How can a small helical protein grip a stretch of β-strands where exposed hydrophobic side chains lie among arginines, a lysine and polar backbone groups? That is the problem at this site on a YmaF family protein from Bacillota. Every structure and effect here is a computed prediction, with no binding measured.

Target: MQKKRLAGKKRTGSSRQRHVHEFQGSTRLAEEGADRHNHRFAGVTGQAIRSGNSHVHEINLENTDFLDHFHNLKKIRTGPAIPVGNGKHVHFVTGRTTLNDGHTHQFRFATLIESPLT

Starting minibinder: MTRSELIEKYEELLDLARRNPGKESGPGIAEFARRMLEMLREMEDDDDEGFFANAERNLVMAESLLQ

A model of the two together, with the target as the first chain:
């Protein structure tokens, strides 16, 4: 009894897990004077989420910056896919970090091309 | 790269992509470059170092795909 006991005829999760994107960047500067600063981040998006005639991804990232303070990227949605040829695409992302230490940071970046799961 | 240098490079990329409509990558790279330029032109020179680094990495990727 090969697979009917475990999964049946349907494939869940893996047949809908199409791809993710690597991303890197830093936040924009926030605060004033000697307190002016930003934060670096890098990560991997969630799986593709269908959106109209395209798709988006969700980003949830805990960004750690030593013991002083840090911010998160929480439930950030990318823009739609932007094709760049050879079957590849990227997404533009804009947003704001979580509030921490009395402030937030804005950010914007483009993802790298997708990294297919194989 | 500085903001001004990135703007120059992305303008060159946009022009190159538009001049090569027969390449599969051309239309996509043109739209990508146009949107990157929109962002770069709205920024201040010292405010978005992380985006400038991101833009530089994606410029290399886009140039490679257009070749």
């Amino acid at each position: 009894m090969q697979k009917k006991r475990l999964a049946g005829k349907k494939r869940t999760g893996s047949s809908r897990q199409r791809h993710v994107h690597e991303f890197q960047g830093s936040t924009r500067l926030a605060e004033e004077g000697a307190d002016r600063h930003n934060h670096r981040f890098a990560g991997v998006t969630g799986q593709a989420i269908r959106s109209g005639n395209s798709h988006v991804h969700e980003i949830n990232l805990e960004n750690t910056d030593f013991l002083d303070h840090f911010h998160n990227l929480k439930k950030i949605r990318t823009g739609p896919a932007i094709p760049v040829g050879n079957g590849k695409h990227v997404h533009f992302v804009t947003g704001r970090t979580t509030l921490n230490d009395g402030h937030t940071h804005q950010f914007r970046f483009a993802t790298l091309i997708e990294s297919p799961l194989t | 790269m500085t903001r001004s240098e990135l703007i120059e490079k992305y303008e060159e990329l946009l022009d190159l992509a538009r001049r090569n409509p027969g390449k599969e990558s051309g239309p996509g790279i043109a739209e990508f470059a146009r949107r990157m330029l929109e962002m770069l032109r709205e920024m201040e020179d010292d405010d978005d170092e992380g985006f400038f680094a991101n833009a530089e990495r994606n410029l290399v990727m886009a140039e490679s795909l257009l070749q």

Each trial mutates the parent, the best binder so far. Target residues are labelled as such; all others are the binder's.

## Trial 1

Problem: Ser25 and Gly50 hydrogen-bond to target Val84 and Ser26, while Arg57 touches target Leu112 and Asn58 grazes it. What follows from alanine in place of Ser25, glutamate in place of both Gly50 and Arg57, and methionine in place of Asn58?

Solution: The variant ranks far lower. No reliable complex emerges, so contacts cannot explain why.

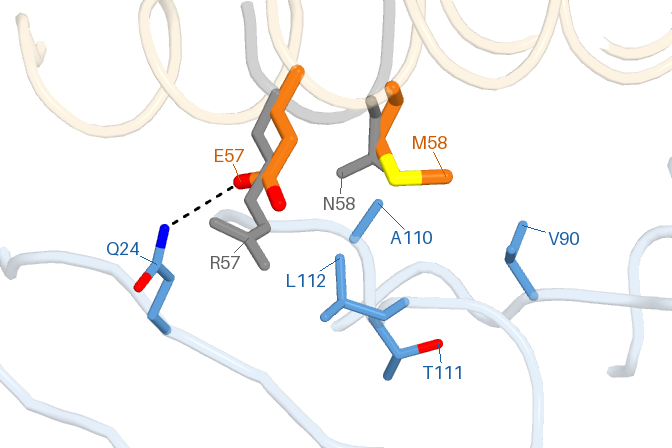
Methionine in place of Asn58 and glutamate in place of Arg57 (old gray, new orange), near target Val90 and Leu112 (blue). Each close-up shows one of several predicted models, with close polar atoms joined by dashes; a bond that most other predictions lack is treated as absent in the text.

## Trial 2

Problem: Glu24 grazes target Asn86, Ser25 bonds to target Val84, and Met39 touches target Phe92. What about glutamine in place of Glu24 and leucine in place of the other two?

Solution: Predicted affinity decreases. Leu39 contacts target Phe92 and Arg108, but Gln24 and Leu25 find no steady partner; the lost hydrogen bond may contribute.

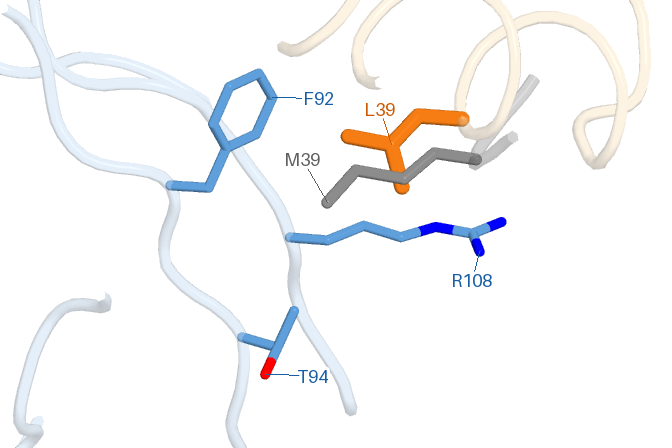
Leucine in place of Met39, near target Phe92 and Arg108.

## Trial 3

Problem: Arg35, Gly50 and Arg57 meet target Phe92, Ser26 and Leu112, respectively. How do methionine, tyrosine and threonine fare in their places?

Solution: The design is far inferior by the score, with no trustworthy pose to interpret.

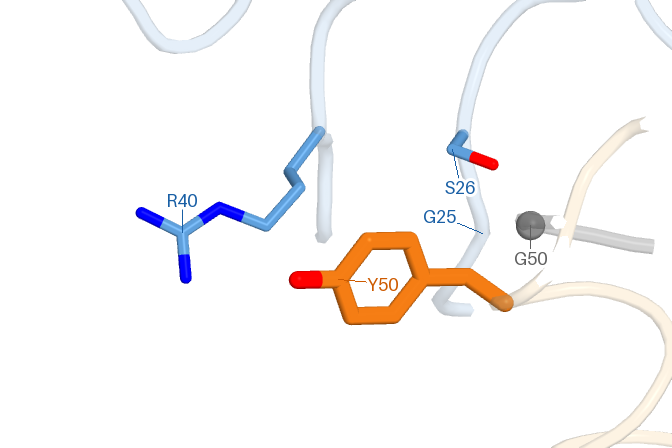
Tyrosine in place of Gly50, near target Gly25, Ser26 and Arg40.

## Trial 4

Problem: Phe32 covers target Val90 and Phe92, and Phe51 covers target Arg108 and Phe109. What about tyrosine in place of both, plus methionine and aspartate in place of the peripheral Glu42 and Glu49?

Solution: Predicted affinity decreases sharply. The binder's placement is uncertain, leaving the cause open.

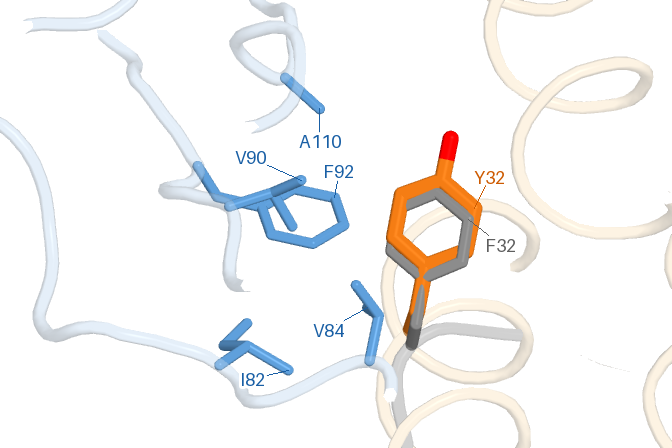
Tyrosine in place of Phe32, near target Val90 and Phe92.

## Trial 5

Problem: Glu31 skims target Ile82, Met43 touches target Arg108, and Leu65 rests on target Val84 and Asn86. What comes of serine in place of Glu31 and aspartate in place of the other two?

Solution: The modelled interaction gets weaker. Asp43 pairs with target Arg28 and Asp65 hydrogen-bonds to target Asn86, perhaps too little to repay the lost hydrophobic packing.

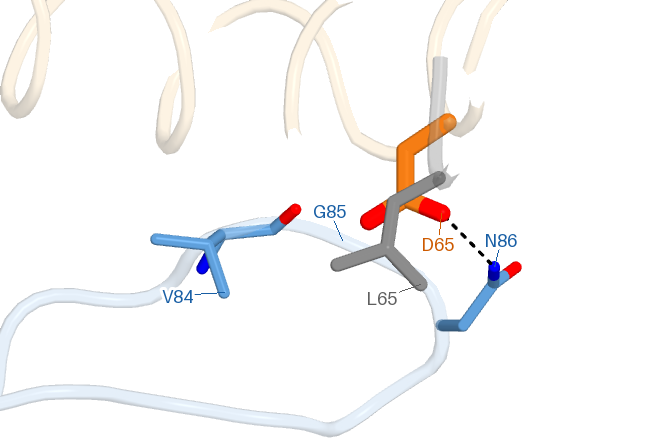
Aspartate in place of Leu65, near target Val84, Gly85 and Asn86.

## Trial 6

Problem: Ser25 bonds to target Val84, Met39 touches target Phe92, and Asn58 grazes target Val90. What happens with alanine, glutamate and methionine in their respective places?

Solution: This variant ranks lower. Glu39 forms a salt bridge with target Arg108 and Met58 meets target Val90, but losing hydrogen bonds to the backbone of target Val84 and Gln24 may outweigh both.

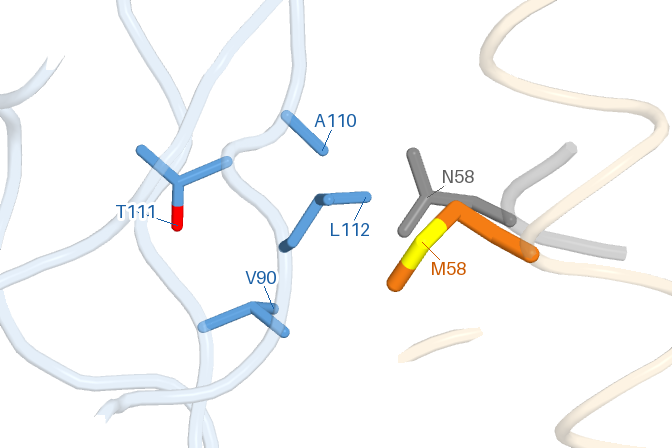
Methionine in place of Asn58, near target Val90 and Ala110.

## Trial 7

Problem: Arg35 touches target Phe92, Phe51 meets target Phe109, Asn54 bonds to target Gln24 and Ala110, and Arg57 touches target Leu112. What about glutamate, methionine, arginine and asparagine in their respective places?

Solution: By the score, the result is far inferior. Without a dependable pose, no single mutation can be blamed.

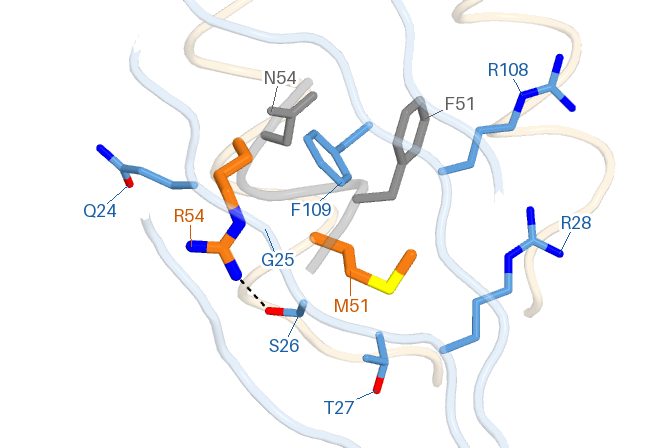
Methionine in place of Phe51 and arginine in place of Asn54, near target Gln24 and Phe109.

## Trial 8

Problem: Arg35, Gly50, Phe51 and Met61 contact target Phe92, Ser26, Phe109 and Ile113, respectively. What follows from glutamate in place of Arg35 and Met61, tyrosine in place of Gly50, and valine in place of Phe51?

Solution: Predicted affinity increases greatly, and this becomes the parent. Glu35 and Glu61 keep the old packing while adding salt bridges to target Arg108 and Lys88. Tyr50 lies across target Gln24, Gly25 and Arg40, and Val51 meets target Gly25 and Ser26. Complementary charge and a refitted loop probably help together, since Glu35 and Tyr50 each also occur in a poorly ranked combination.

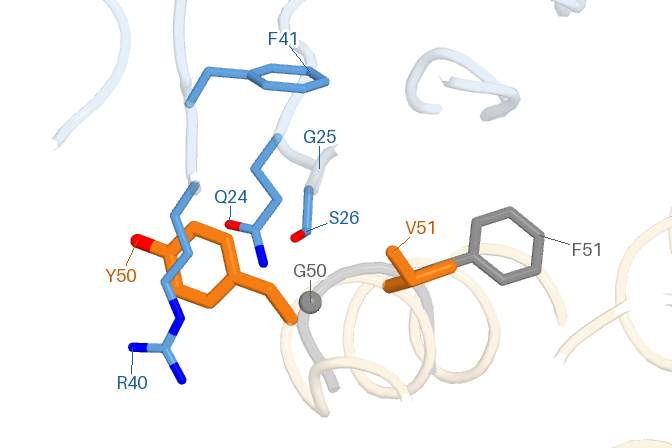
Tyrosine in place of Gly50 and valine in place of Phe51, near target Gly25 and Arg40, with the old binder overlaid on the new pose.

## Trial 9

Problem: Glu31 and Met36 touch target Ile82 and Phe92, while Glu38 and Glu42 pair with target Arg108. How do aspartate, serine, arginine and alanine fare in their respective places?

Solution: The modelled interaction gets weaker. The shorter Asp31 and Ser36 hardly reach their partners. Ala42 bonds through its backbone to target Arg28, but both salt bridges vanish, and Arg38 probably repels target Arg108.

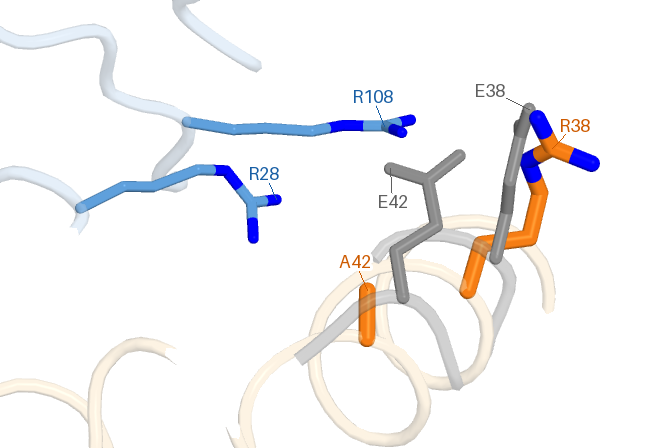
Alanine in place of Glu42 and arginine in place of Glu38, near target Arg28 and Arg108.

## Trial 10

Problem: Arg57 touches target Leu112, while Glu63 and Ser64 lack steady partners. What about lysine in place of Arg57, isoleucine in place of Glu63 and arginine in place of Ser64?

Solution: The rank is essentially unchanged, and the parent stays. Lys57 preserves the packing, while Arg64 approaches the like-charged target Lys88.

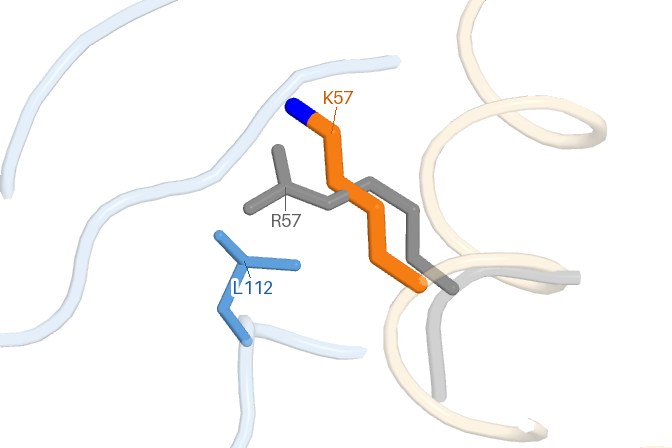
Lysine in place of Arg57, beside target Leu112.

## Trial 11

Problem: Glu49 also lacks a steady partner. What happens with proline in its place, again with lysine in place of Arg57 and arginine in place of Ser64?

Solution: The design ranks higher, and all three mutations carry forward. Lys57 still touches target Leu112, Pro49 and Arg64 make no lasting contact, and Asn54 regains its bond to target Gln24. Proline may stiffen the loop helpfully, though this variant also differs from the previous one by retaining Glu63.

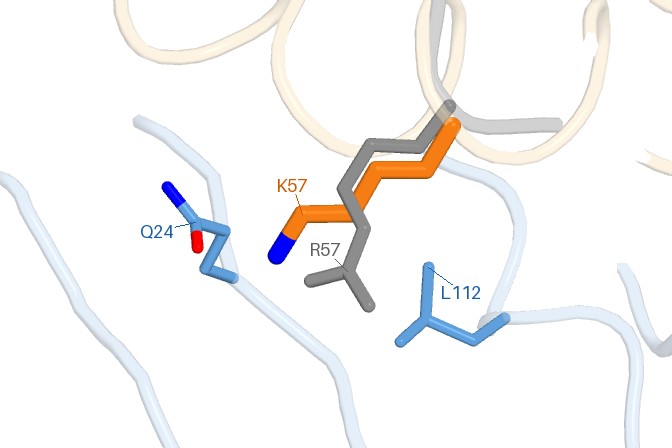
Lysine in place of Arg57, near target Gln24 and Leu112.

## Trial 12

Problem: Tyr50 covers target Gly25, Val51 grazes it, Asn54 bonds to target Gln24 and Ala110, and Leu65 touches target Val84. What about glutamate, phenylalanine, lysine and phenylalanine in their respective places?

Solution: Predicted affinity decreases steeply, and the complex is too uncertain to show why.

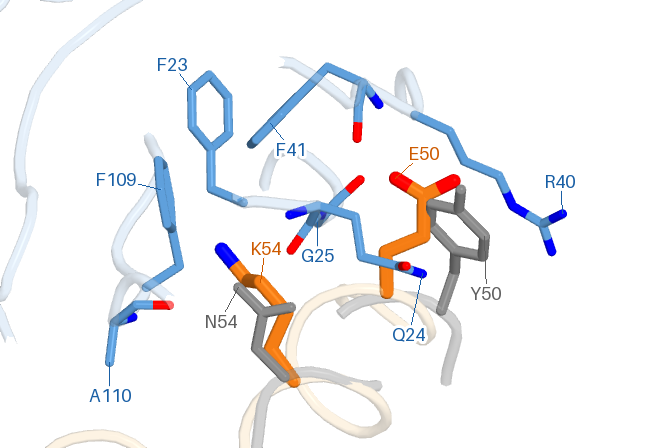
Glutamate in place of Tyr50 and lysine in place of Asn54, overlaid on the parent's pose near target Gln24 and Arg40.

## Trial 13

Problem: Ser25 skims target Val84, Met36 touches target Phe92, and Glu61 pairs with target Lys88. What comes of alanine, phenylalanine and arginine in their respective places?

Solution: The modelled interaction gets much weaker. Ala25 changes little, while Arg61 touches target Ile113 but loses the salt bridge. Phe36 meets target Phe92 and Ala110, possibly crowding Phe32, which loses contact with the former.

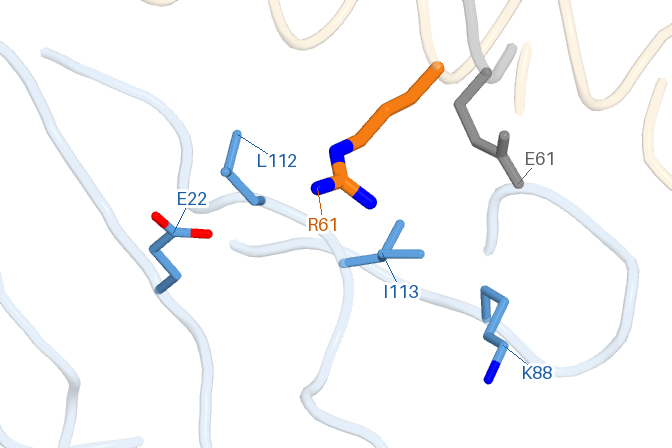
Arginine in place of Glu61, near target Lys88 and Ile113.

## Trial 14

Problem: Asp48 pairs with target Arg40, Asn54 bonds to target Gln24 and Ala110, and Lys57 touches target Leu112. What about glutamate in place of Asp48, aspartate in place of Asn54 and asparagine in place of Lys57?

Solution: The variant is superior by the score and becomes the parent. Glu48 pairs with target Arg28 and touches target Leu29. Asp54 keeps the bond to target Gln24 and adds contact with target Phe23, while Asn57 only skims target Leu112. Glutamate's longer reach may reseat the loop, where Pro49 and Tyr50 gain hydrogen bonds to target Asn38 and Arg108.

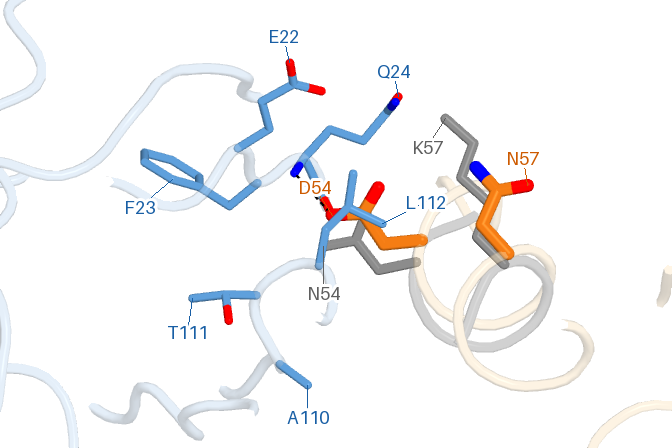
Aspartate in place of Asn54 and asparagine in place of Lys57, near target Phe23, Gln24 and Leu112.

## Trial 15

Problem: Glu35 and Glu48 pair with target Arg108 and Arg28, while Tyr50 and Asp54 touch target Gly25 and Phe23. How do the original arginine, aspartate, glycine and asparagine fare in their respective places?

Solution: The design ranks far lower. Arg35 touches target Ile82 and Phe92, Asp48 and Gly50 bond to target Ser26, and Asn54 bonds to target Ala110. Losing the tyrosine ring and the salt bridges of Glu35, Glu38 and Glu48 probably costs more.

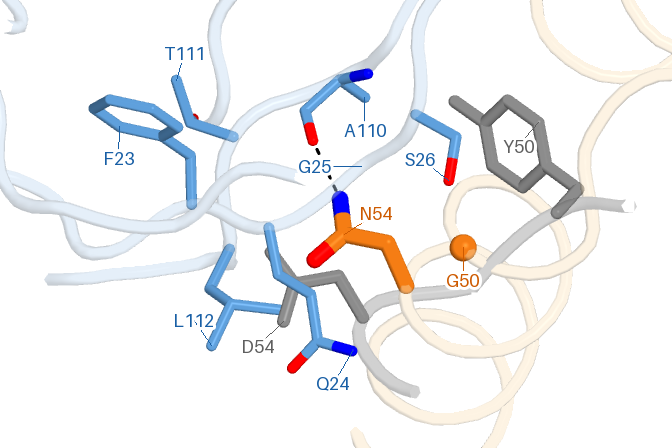
Asparagine in place of Asp54 and glycine in place of Tyr50, near target Gln24 and Ser26.

## Trial 16

Problem: Phe32, Tyr50 and Leu65 rest on target Phe92, Gly25 and Val84, respectively. What follows from tyrosine, histidine and serine in their places?

Solution: Predicted affinity decreases greatly. Tyr32 also reaches target Val84 and Ala110, but His50 only grazes target Ser26 and Ser65 shifts to target Gly85. Lost packing or a poorly accommodated hydroxyl on Tyr32 could be responsible.

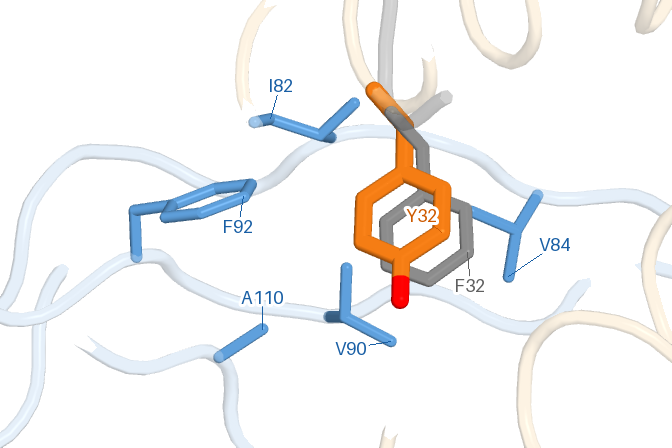
Tyrosine in place of Phe32, near target Val84, Val90 and Phe92.

## Trial 17

Problem: Glu35, Met39 and Glu42 all contact target Arg108. What about arginine, phenylalanine and aspartate in their respective places?

Solution: The result is inferior by the score. Phe39 and Asp42 still engage target Arg108, but Arg35 cannot pair with it and Glu38 lets go, suggesting that the charge reversal hurts.

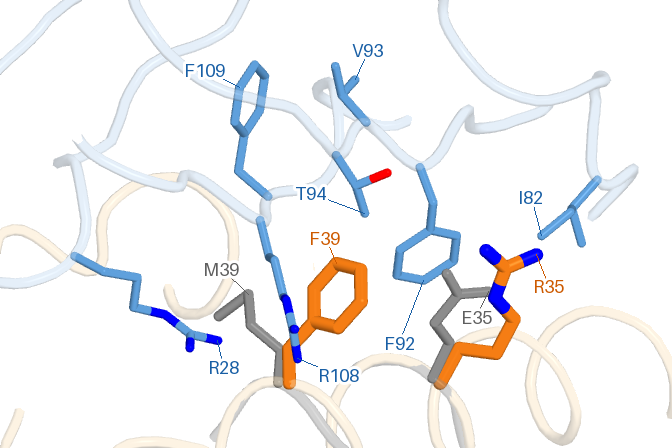
Phenylalanine in place of Met39 and arginine in place of Glu35, near target Phe92 and Arg108.

## Trial 18

Problem: Glu35 and Met39 contact target Arg108, Pro49 bonds to target Asn38, and Leu65 touches target Val84. What happens with glutamine in place of Glu35, glutamate in place of Met39 and Pro49, and phenylalanine in place of Leu65?

Solution: This combination ranks far lower and yields no credible pose to explain the drop.

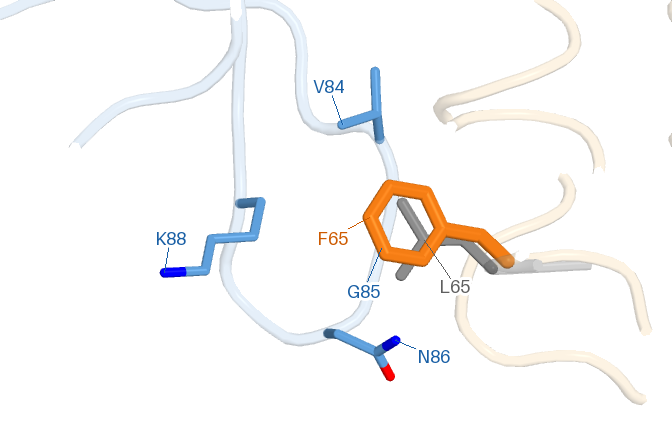
Phenylalanine in place of Leu65, near target Val84 and Asn86.

## Trial 19

Problem: Phe32 covers target Val90 and Phe92, Tyr50 covers target Gly25 and Ser26, and Asp54 touches target Phe23. What about leucine, glycine and asparagine in their respective places?

Solution: The modelled interaction gets far weaker. Asn54 bonds to target Gln24 and Ala110, but Leu32 retains only target Phe92 and Gly50 merely skims target Arg40. Removing both rings probably leaves too much surface uncovered.

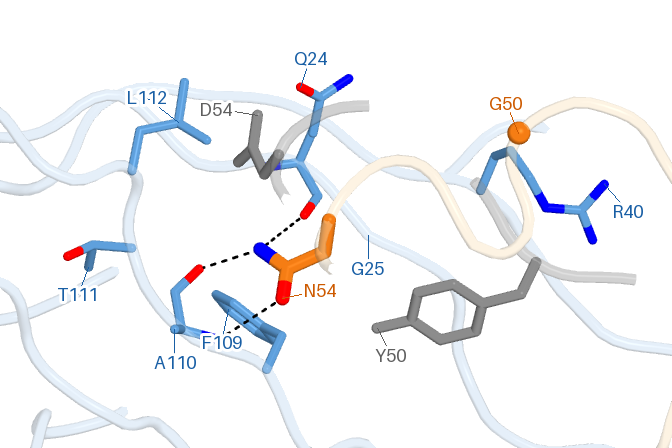
Asparagine in place of Asp54 and glycine in place of Tyr50, near target Gln24 and Arg40.

## What the predictions favor

The best design comes from trial 14, also carries the mutations of trials 8 and 11, and ranks far higher than the start.

Final sequence: MTRSELIEKYEELLDLARRNPGKESGPGIAEFAREMLEMLREMEDDDEPYVFADAENNLVEAERLLQ

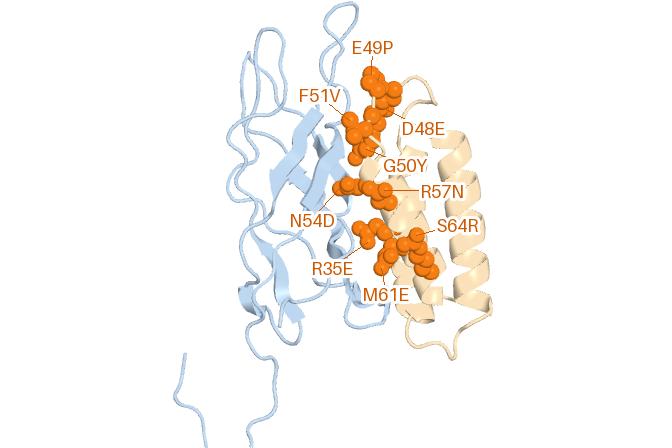
The final complex, with the target pale blue, the binder pale orange and side chains that differ from the start as orange spheres.

Because mutations always come in groups, individual preferences are inferences. The predictions favor hydrophobic cover for target Val84, Val90 and Phe92, supplied by Ile29, Phe32, Met36 and Leu65. Around it they favor acidic side chains: Glu35, Glu38 and Glu42 for target Arg108, Glu48 for target Arg28, and Glu61 for target Lys88. Along the target strand from Phe23 to Ser26, they favor aromatic Tyr50, compact Val51 and a short hydrogen-bonding side chain at binder position 54.

They disfavor combinations that put positive charge at binder positions 35, 38, 54 or 61, remove Tyr50, replace Phe32, or exchange Met36 or Leu65 for small polar residues.